Nanobody design against a DUF3168 domain-containing protein

The target is a DUF3168 domain-containing protein from Bacillales, possibly a single domain of it. The site is a helical stretch together with the loop residues that follow.

Target sequence: MIQTAMAELQKGIYERLSTDTALAKKVTGVFDYIGEDQLHPYVTVNEPISLPYNTKQSFGEELSIVINSWSTYAGKKESYDILNHCLSALSKKIEMTGFVIKKVDVDTIQVIDDADSRIKHGILRMKYVIQNN

Starting nanobody (VHH) sequence: QVQLQESGGGLVQAGGSLRLSCAASGRTDIINVMGWFRQAPGKEREFVAAIRLSDGSTNYADSVKGRFTISRDNAKNTVYLQMNSLKPEDTAVYYCAAGLFLNSRSTFPYWGQGTQVTVSS

Predicted structure:
Amino acid sequence: MIQTAMAELQKGIYERLSTDTALAKKVTGVFDYIGEDQLHPYVTVNEPISLPYNTKQSFGEELSIVINSWSTYAGKKESYDILNHCLSALSKKIEMTGFVIKKVDVDTIQVIDDADSRIKHGILRMKYVIQNN
Amino acid sequence: QVQLQESGGGLVQAGGSLRLSCAASGRTDIINVMGWFRQAPGKEREFVAAIRLSDGSTNYADSVKGRFTISRDNAKNTVYLQMNSLKPEDTAVYYCAAGLFLNSRSTFPYWGQGTQVTVSS
Repeated sequence: MIQTAMAELQKGIYERLSTDTALAKKVTGVFDYIGEDQLHPYVTVNEPISLPYNTKQSFGEELSIVINSWSTYAGKKESYDILNHCLSALSKKIEMTGFVIKKVDVDTIQVIDDADSRIKHGILRMKYVIQNN
Repeated sequence: QVQLQESGGGLVQAGGSLRLSCAASGRTDIINVMGWFRQAPGKEREFVAAIRLSDGSTNYADSVKGRFTISRDNAKNTVYLQMNSLKPEDTAVYYCAAGLFLNSRSTFPYWGQGTQVTVSS
């Protein structure tokens, strides 16, 4: 049976970040939706982008997903710290029913100034190669 | 895994004060925020206040800022809600809640049974 892992991966990442006690000390919340007027700093998880990555035996995907930090600290240190905590939380195995994670890569890490100059936007892009199980 | 026990609710005249308490027991190492929500009859549950146990940072709903103060006693695993200048609009069942994150829209997996606060004119 061919199935996309997009929903399971987003759920797994959200659950890993939203239950991490170290990250909880650094941010006010972790969200998988777009919101305004949130208490800073916080983390959001975007929806994944999927590209097929088939093998002879099964359907596979390369999933790209962005984790964002949103900070009002004057400077970028808080944003880097939050992203490092996200990386630590995501270094733990993500449980995925019906799928096997074959590879995990950090694609890019950057912190930029938002259009609202008081806000620093941290961007952590992760890549996952996942096979149907 | 976390039990929450509220106390301090009751009947009070408008302009009066009450102090609510919530004691946490069980696996308290898995929580970092405790707070209060309230629900009046026929209305949705709304956020009141929360405190981050690790550093004392607070978050208040606009409707209670300046009147309510949340505080903690980490040695007793207890948080307090001091409610001053009470109004009839504050009448509700007040629920203690616990979780990881200070944001009012975060998931709070643990809840008390609630305590009634009634403010008469």

Residues are numbered sequentially along each chain, without an antibody scheme. The helical part of the site lies between target Leu17 and Lys26, and most of the loop part between Val27 and Pro41. All structures and outcomes here are computed, and none is measured. Each trial makes one or more replacements in the running best, which at first is the starting nanobody.

Trial 1 makes S106P in CDR3, where the serine hydrogen-bonds to the backbone of target Thr28. Versus the running best, S106P is predicted to bind far worse. The variant has no reliable modelled pose. Proline lacks the hydroxyl and restricts the backbone, and either change could unsettle the loop.

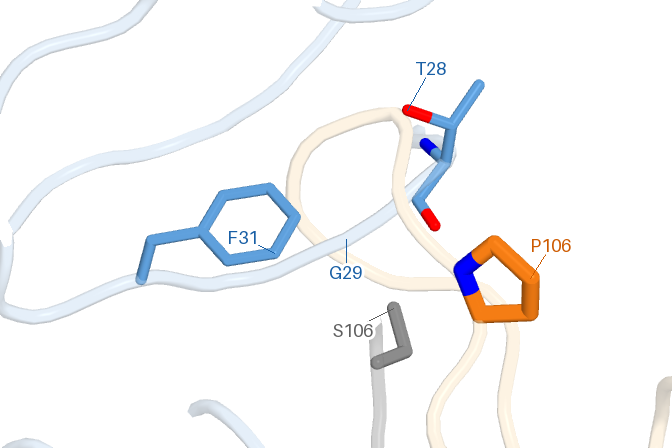
S106P overlaid on the earlier pose near target Thr28, Gly29 and Phe31, with the old side chain gray, the new one orange and target residues blue. Here and below, any dashes link polar atoms that lie close in one sampled model; the text counts only contacts that most of the models share.

Trial 2 makes L102F in CDR3. The leucine shares a backbone-to-backbone hydrogen bond with target Thr28 and rests against Thr28 and Leu39. With L102F, the modelled binder appears to hold the target much less tightly. Its placement is uncertain, but a rigid aromatic ring may be too bulky to let the two backbones pair.

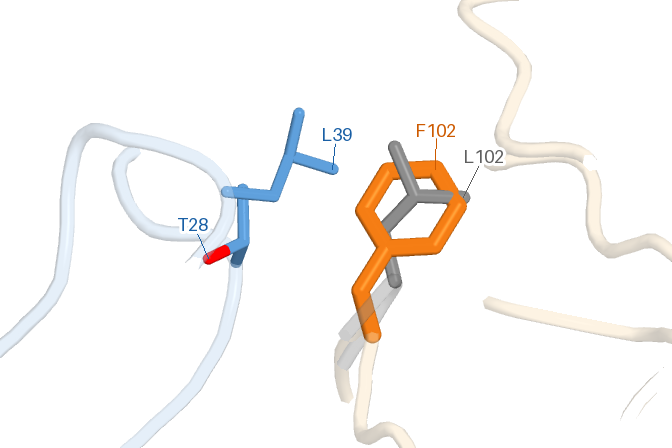
L102F overlaid on the earlier pose, beside target Thr28 and Leu39.

Trial 3 combines N59D in CDR2 with L100F and S106Q in CDR3. Binder Asn59 touches target Leu39, Leu100 lies against target Thr19, Thr21 and Ala24, and Ser106 bonds to the target backbone at Thr28. It would seem that these replacements leave predicted affinity far lower. No dependable pose emerges. The new charge or either larger side chain could be responsible, and the starting design remains the running best.

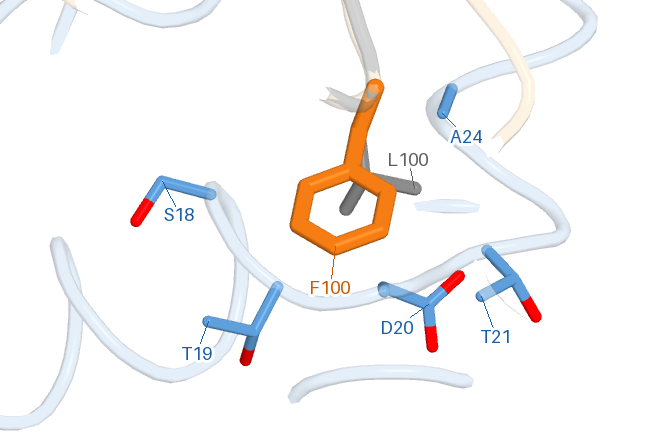
L100F overlaid on the earlier pose, near target Thr19, Thr21 and Ala24.

Trial 4 makes N103D in CDR3. The asparagine pairs its backbone with that of target Thr28, contacts Thr28 and Phe31, and hydrogen-bonds to Gln38. Versus the running best, N103D is predicted to bind better, and it is carried forward. Asp103 keeps the Thr28 and Phe31 contacts, trades the Gln38 bond for one to the backbone of target Leu39, and also lies against that leucine. Binder Arg105 gains a hydrogen bond to the backbone of target Asp37 and contact with Gln38, while binder Leu102 loses touch with Leu39. A carboxylate is a good acceptor for a backbone NH, which may help seat CDR3 against this target loop.

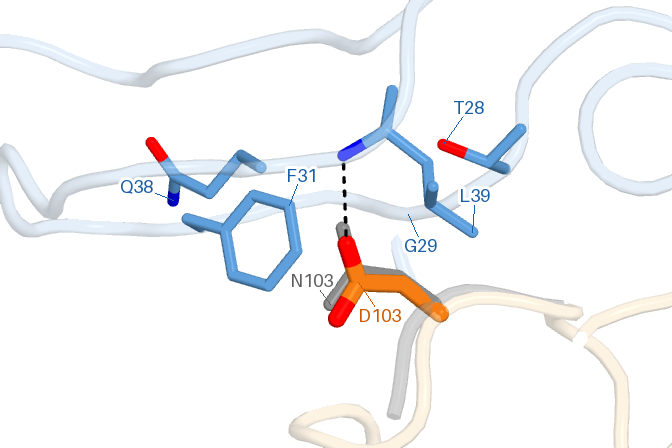
N103D with target Thr28, Phe31, Gln38 and Leu39.

Trial 5 makes R52M in CDR2, where the arginine hydrogen-bonds to the backbone of target Val27. With R52M, the binder is expected to grip the target much less tightly. The modelling cannot place it with confidence. Methionine is long and flexible but has no side-chain donor, so loss of the backbone bond is a plausible cause.

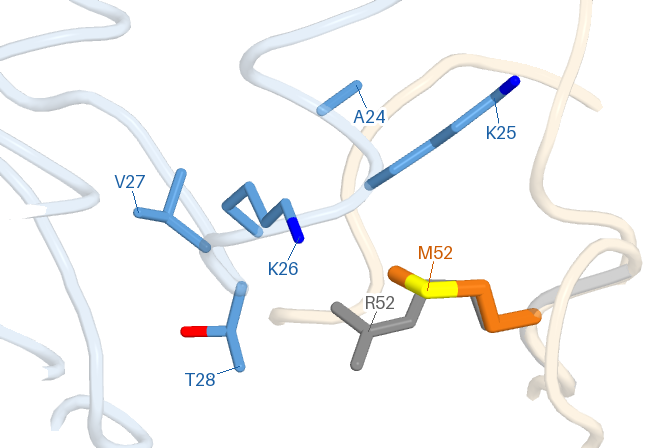
R52M overlaid on the earlier pose, beside target Ala24 through Thr28.

Trial 6 combines N32D in CDR1 with L102M and R105N in CDR3. Binder Asn32 only grazes target Ala24 and Lys25, and Leu102 pairs with and rests on target Thr28. Binder Arg105 bonds to the backbones of target Glu36 and Asp37 and lies along Gln38. It would seem that the combination leaves computed affinity much lower. There is no trustworthy pose to inspect. Asparagine probably cannot reach as far as Arg105 does, although the other replacements may matter as much.

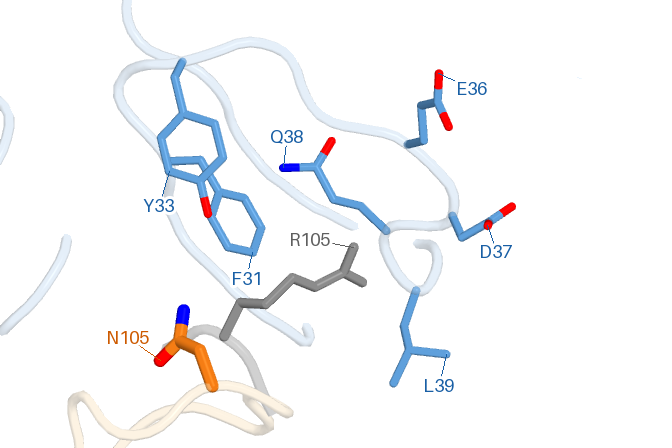
R105N overlaid on the earlier pose, near target Glu36, Asp37 and Gln38.

Trial 7 makes D103R. The aspartate bonds to the backbones of target Thr28 and Leu39 and sits against both residues and Phe31. Versus the running best, D103R is predicted to bind far worse. Its new contacts are uncertain. Arginine puts a long, positive donor where a short acceptor has been, which probably suits neither the space nor the Leu39 backbone.

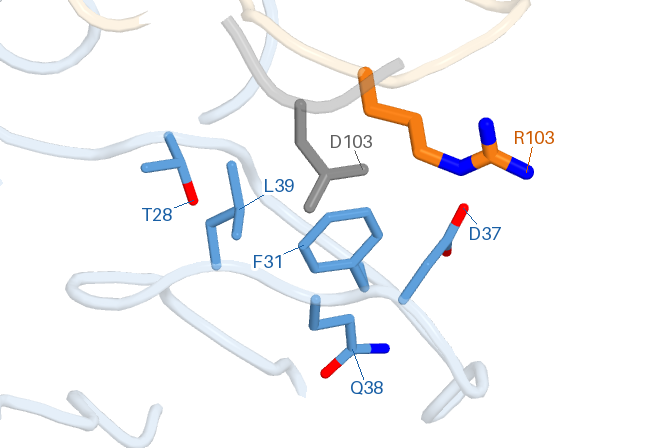
D103R with target Thr28, Phe31, Asp37, Gln38 and Leu39.

Trial 8 makes F101L, D103N and R105M, all in CDR3. Binder Phe101 nestles between helix and loop, against target Ser18, Ala24 and Val27 through Val30. Asp103 bonds to the target backbone at Thr28 and Leu39, and Arg105 does so at Glu36 and Asp37. With these replacements, the modelled binder appears to bind much less tightly. It has no well-defined placement. Leucine may underfill the space left by the ring, methionine cannot make arginine's side-chain bonds, and D103N undoes an earlier gain, but their shares cannot be separated.

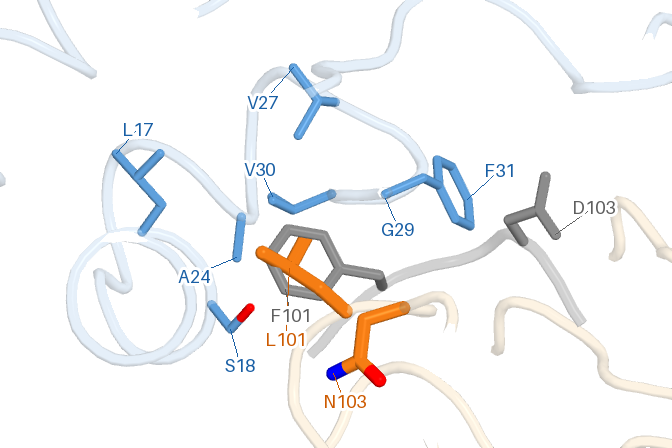
F101L and D103N with target Ser18, Ala24, Val27, Val30 and Phe31.

Trial 9 combines N32S, R105A and S106A. In the running best, Asn32 brushes target Ala24 and Lys25, Arg105 engages target Glu36 through Gln38, and Ser106 now only skims target Thr28, Gly29 and Phe31. It would seem that these smaller side chains leave predicted affinity far lower. No reliable complex is obtained. Removing the arginine's hydrogen bonds is one likely contribution, though the lightly touching residues could also support loop shape.

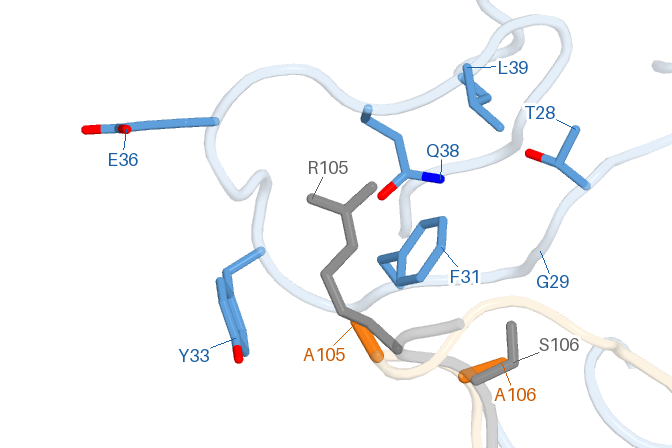
R105A and S106A with target Thr28, Phe31, Glu36 and Gln38.

Trial 10 makes N32E alone, at the CDR1 position that makes faint contact with target Ala24 and Lys25. Versus the running best, N32E is computed to bind far worse. The pose is unresolved. A glutamate near a lysine looks chemically reasonable, and the slight contacts of the old residue do not explain so large a drop.

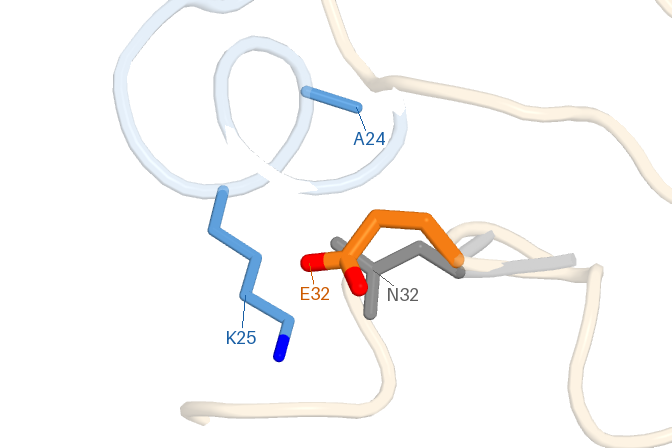
N32E overlaid on the earlier pose, beside target Ala24 and Lys25.

Trial 11 makes I31T in CDR1, where the isoleucine has no consistent contact with the target. With I31T, the modelled binder appears to bind less tightly. Thr31 makes no lasting contact either, but binder Asp103 no longer rests against target Leu39. The effect is presumably indirect, perhaps through the way a smaller, more polar residue supports the binding loops.

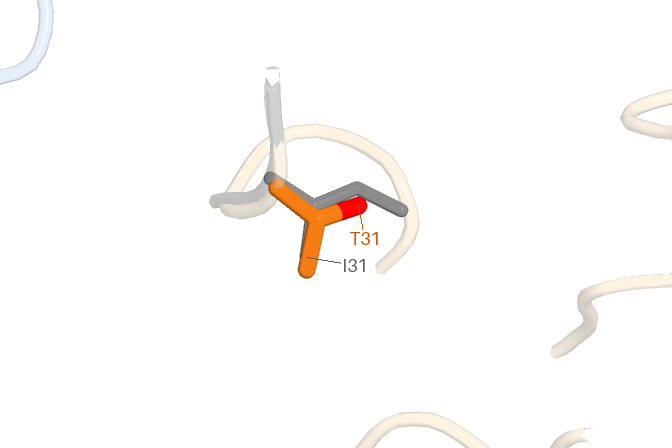
I31T, with no target residue near enough to be drawn.

Trial 12 combines N32R and V33T in CDR1 with D103N. Binder Asn32 lightly meets target Ala24 and Lys25, Val33 has no regular target partner, and Asp103 contacts target Thr28, Phe31 and Leu39. It would seem that this set leaves expected affinity much lower. The variant cannot be positioned reliably. Arginine might be repelled by target Lys25, and the return to asparagine probably costs something, but the trial isolates neither effect.

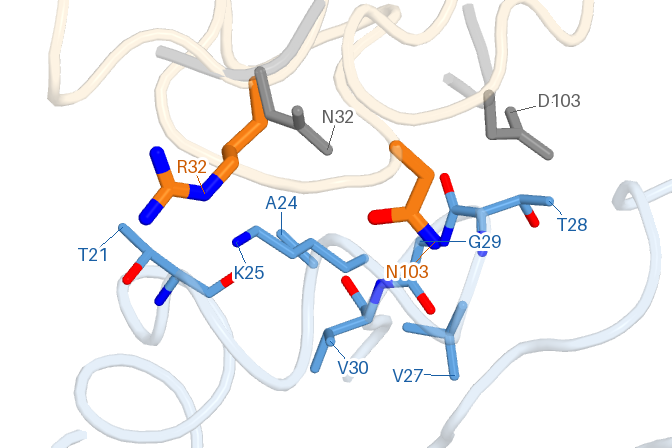
D103N and N32R overlaid on the earlier pose, near target Ala24, Lys25 and Thr28.

Trial 13 combines R52S, N59I and D103W. Binder Arg52 bonds to the target backbone at Val27, Asn59 leans on target Leu39, and Asp103 bonds to the target backbone at Thr28 and Leu39. Versus the running best, the variant is predicted to bind far worse. No clear binding mode results. Serine is probably too short to stand in for arginine, and tryptophan may crowd the aspartate's place. The running best still carries only N103D.

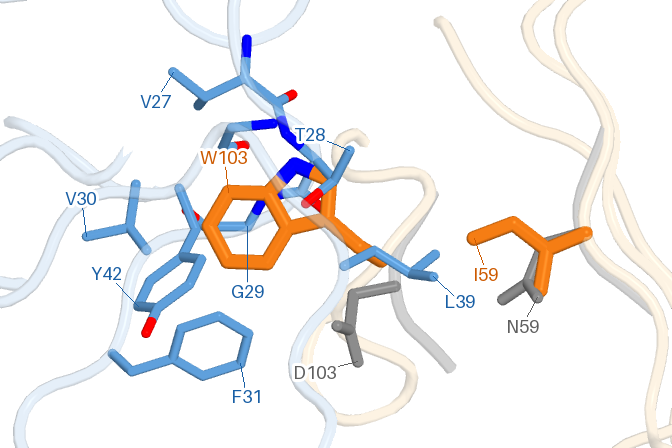
D103W and N59I overlaid on the earlier pose, near target Thr28, Phe31, Leu39 and Pro41.

Trial 14 combines I31T and N32E in CDR1 with S57R in CDR2. Neither Ile31 nor Ser57 keeps contact with the target, and Asn32 just reaches target Ala24 and Lys25. With these replacements, the modelled binder appears to bind far more tightly, and all three are carried forward. Glu32 sits against target Ala24 and Lys25 and forms a salt bridge with the lysine. Arg57 hydrogen-bonds to the backbone of target His40, while Thr31 still has no steady partner. Target Leu39 regains packing with binder Leu102 and loses it with Asp103.

I31T and N32E each lower predicted binding alone, so their effects depend on context. Arg57 may secure the loop end of the site in a way that lets Glu32 pair with the lysine at the helical end. S57R is not tested alone, however, so the gain belongs to the combination.

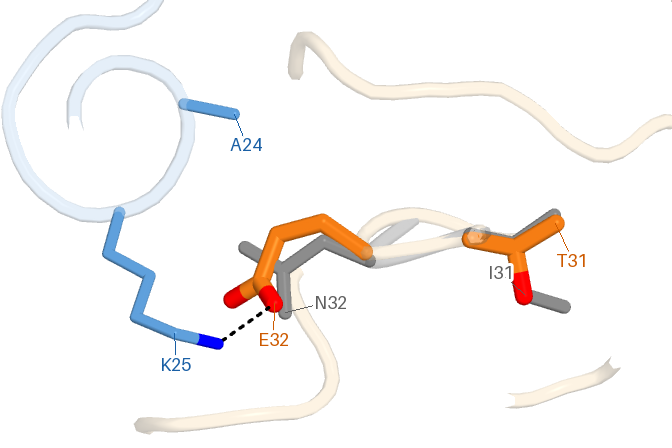
N32E and I31T with target Ala24 and Lys25.

Trial 15 makes R52K, replacing the CDR2 arginine that bonds to the backbone of target Val27. It would seem that R52K leaves predicted affinity far lower than that of the running best. Lys52 bonds instead to the backbones of target Ala24 and Lys25 and lies against Lys25. Binder Glu32 loses its packing with target Ala24, as does binder Leu102 with target Thr28. Since methionine also fares poorly here, the position probably depends on the reach and bonding geometry of arginine, which positive charge alone does not supply.

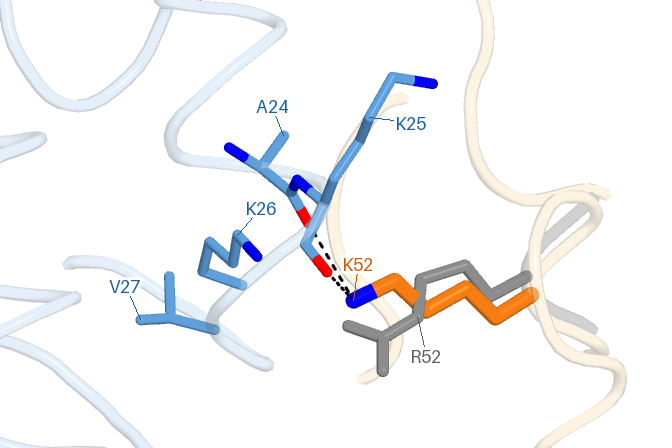
R52K with target Ala24, Lys25, Lys26 and Val27.

The best design overall is that of trial 14, carrying I31T, N32E, S57R and N103D. It is predicted to bind far better than the starting nanobody, and its interface is modelled with moderate confidence.

Final sequence: QVQLQESGGGLVQAGGSLRLSCAASGRTDITEVMGWFRQAPGKEREFVAAIRLSDGRTNYADSVKGRFTISRDNAKNTVYLQMNSLKPEDTAVYYCAAGLFLDSRSTFPYWGQGTQVTVSS

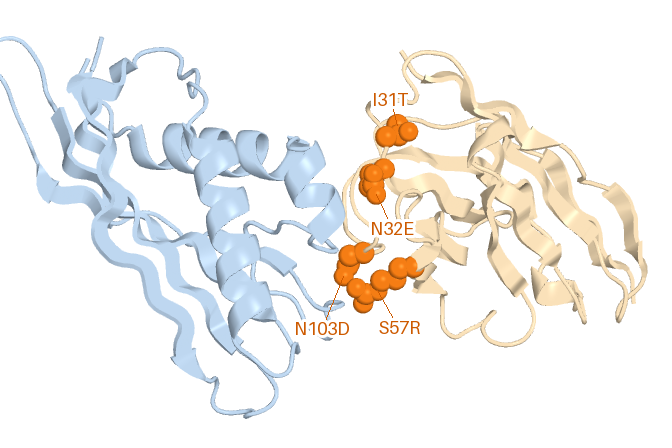
The whole final complex, with the target pale blue, the binder pale orange and the side chains that differ from the start as orange spheres.

The predictions favor a binder that hydrogen-bonds to the target's exposed loop backbone and sets hydrophobic side chains against the neighboring helix. CDR3 carries most of this interface. Leu100 lies on the helix and Phe101 fills the junction of helix and loop, although neither is tested alone. Positions 102 and 103 pair with the backbone of target Thr28, with leucine preferred to phenylalanine at 102 and a short, acidic aspartate preferred at 103, where it bonds to target Leu39.

Around that core, the predictions favor long hydrogen-bond donors aimed at the target backbone: binder Arg52 at Val27, Arg105 at Glu36 and Asp37, and Arg57 at His40. Glutamate at binder position 32, facing target Lys25, is favored only in the company of Thr31 and Arg57. The changes they argue against are proline at 106, phenylalanine at 102, arginine at 103, methionine or lysine at 52, and I31T or N32E made alone.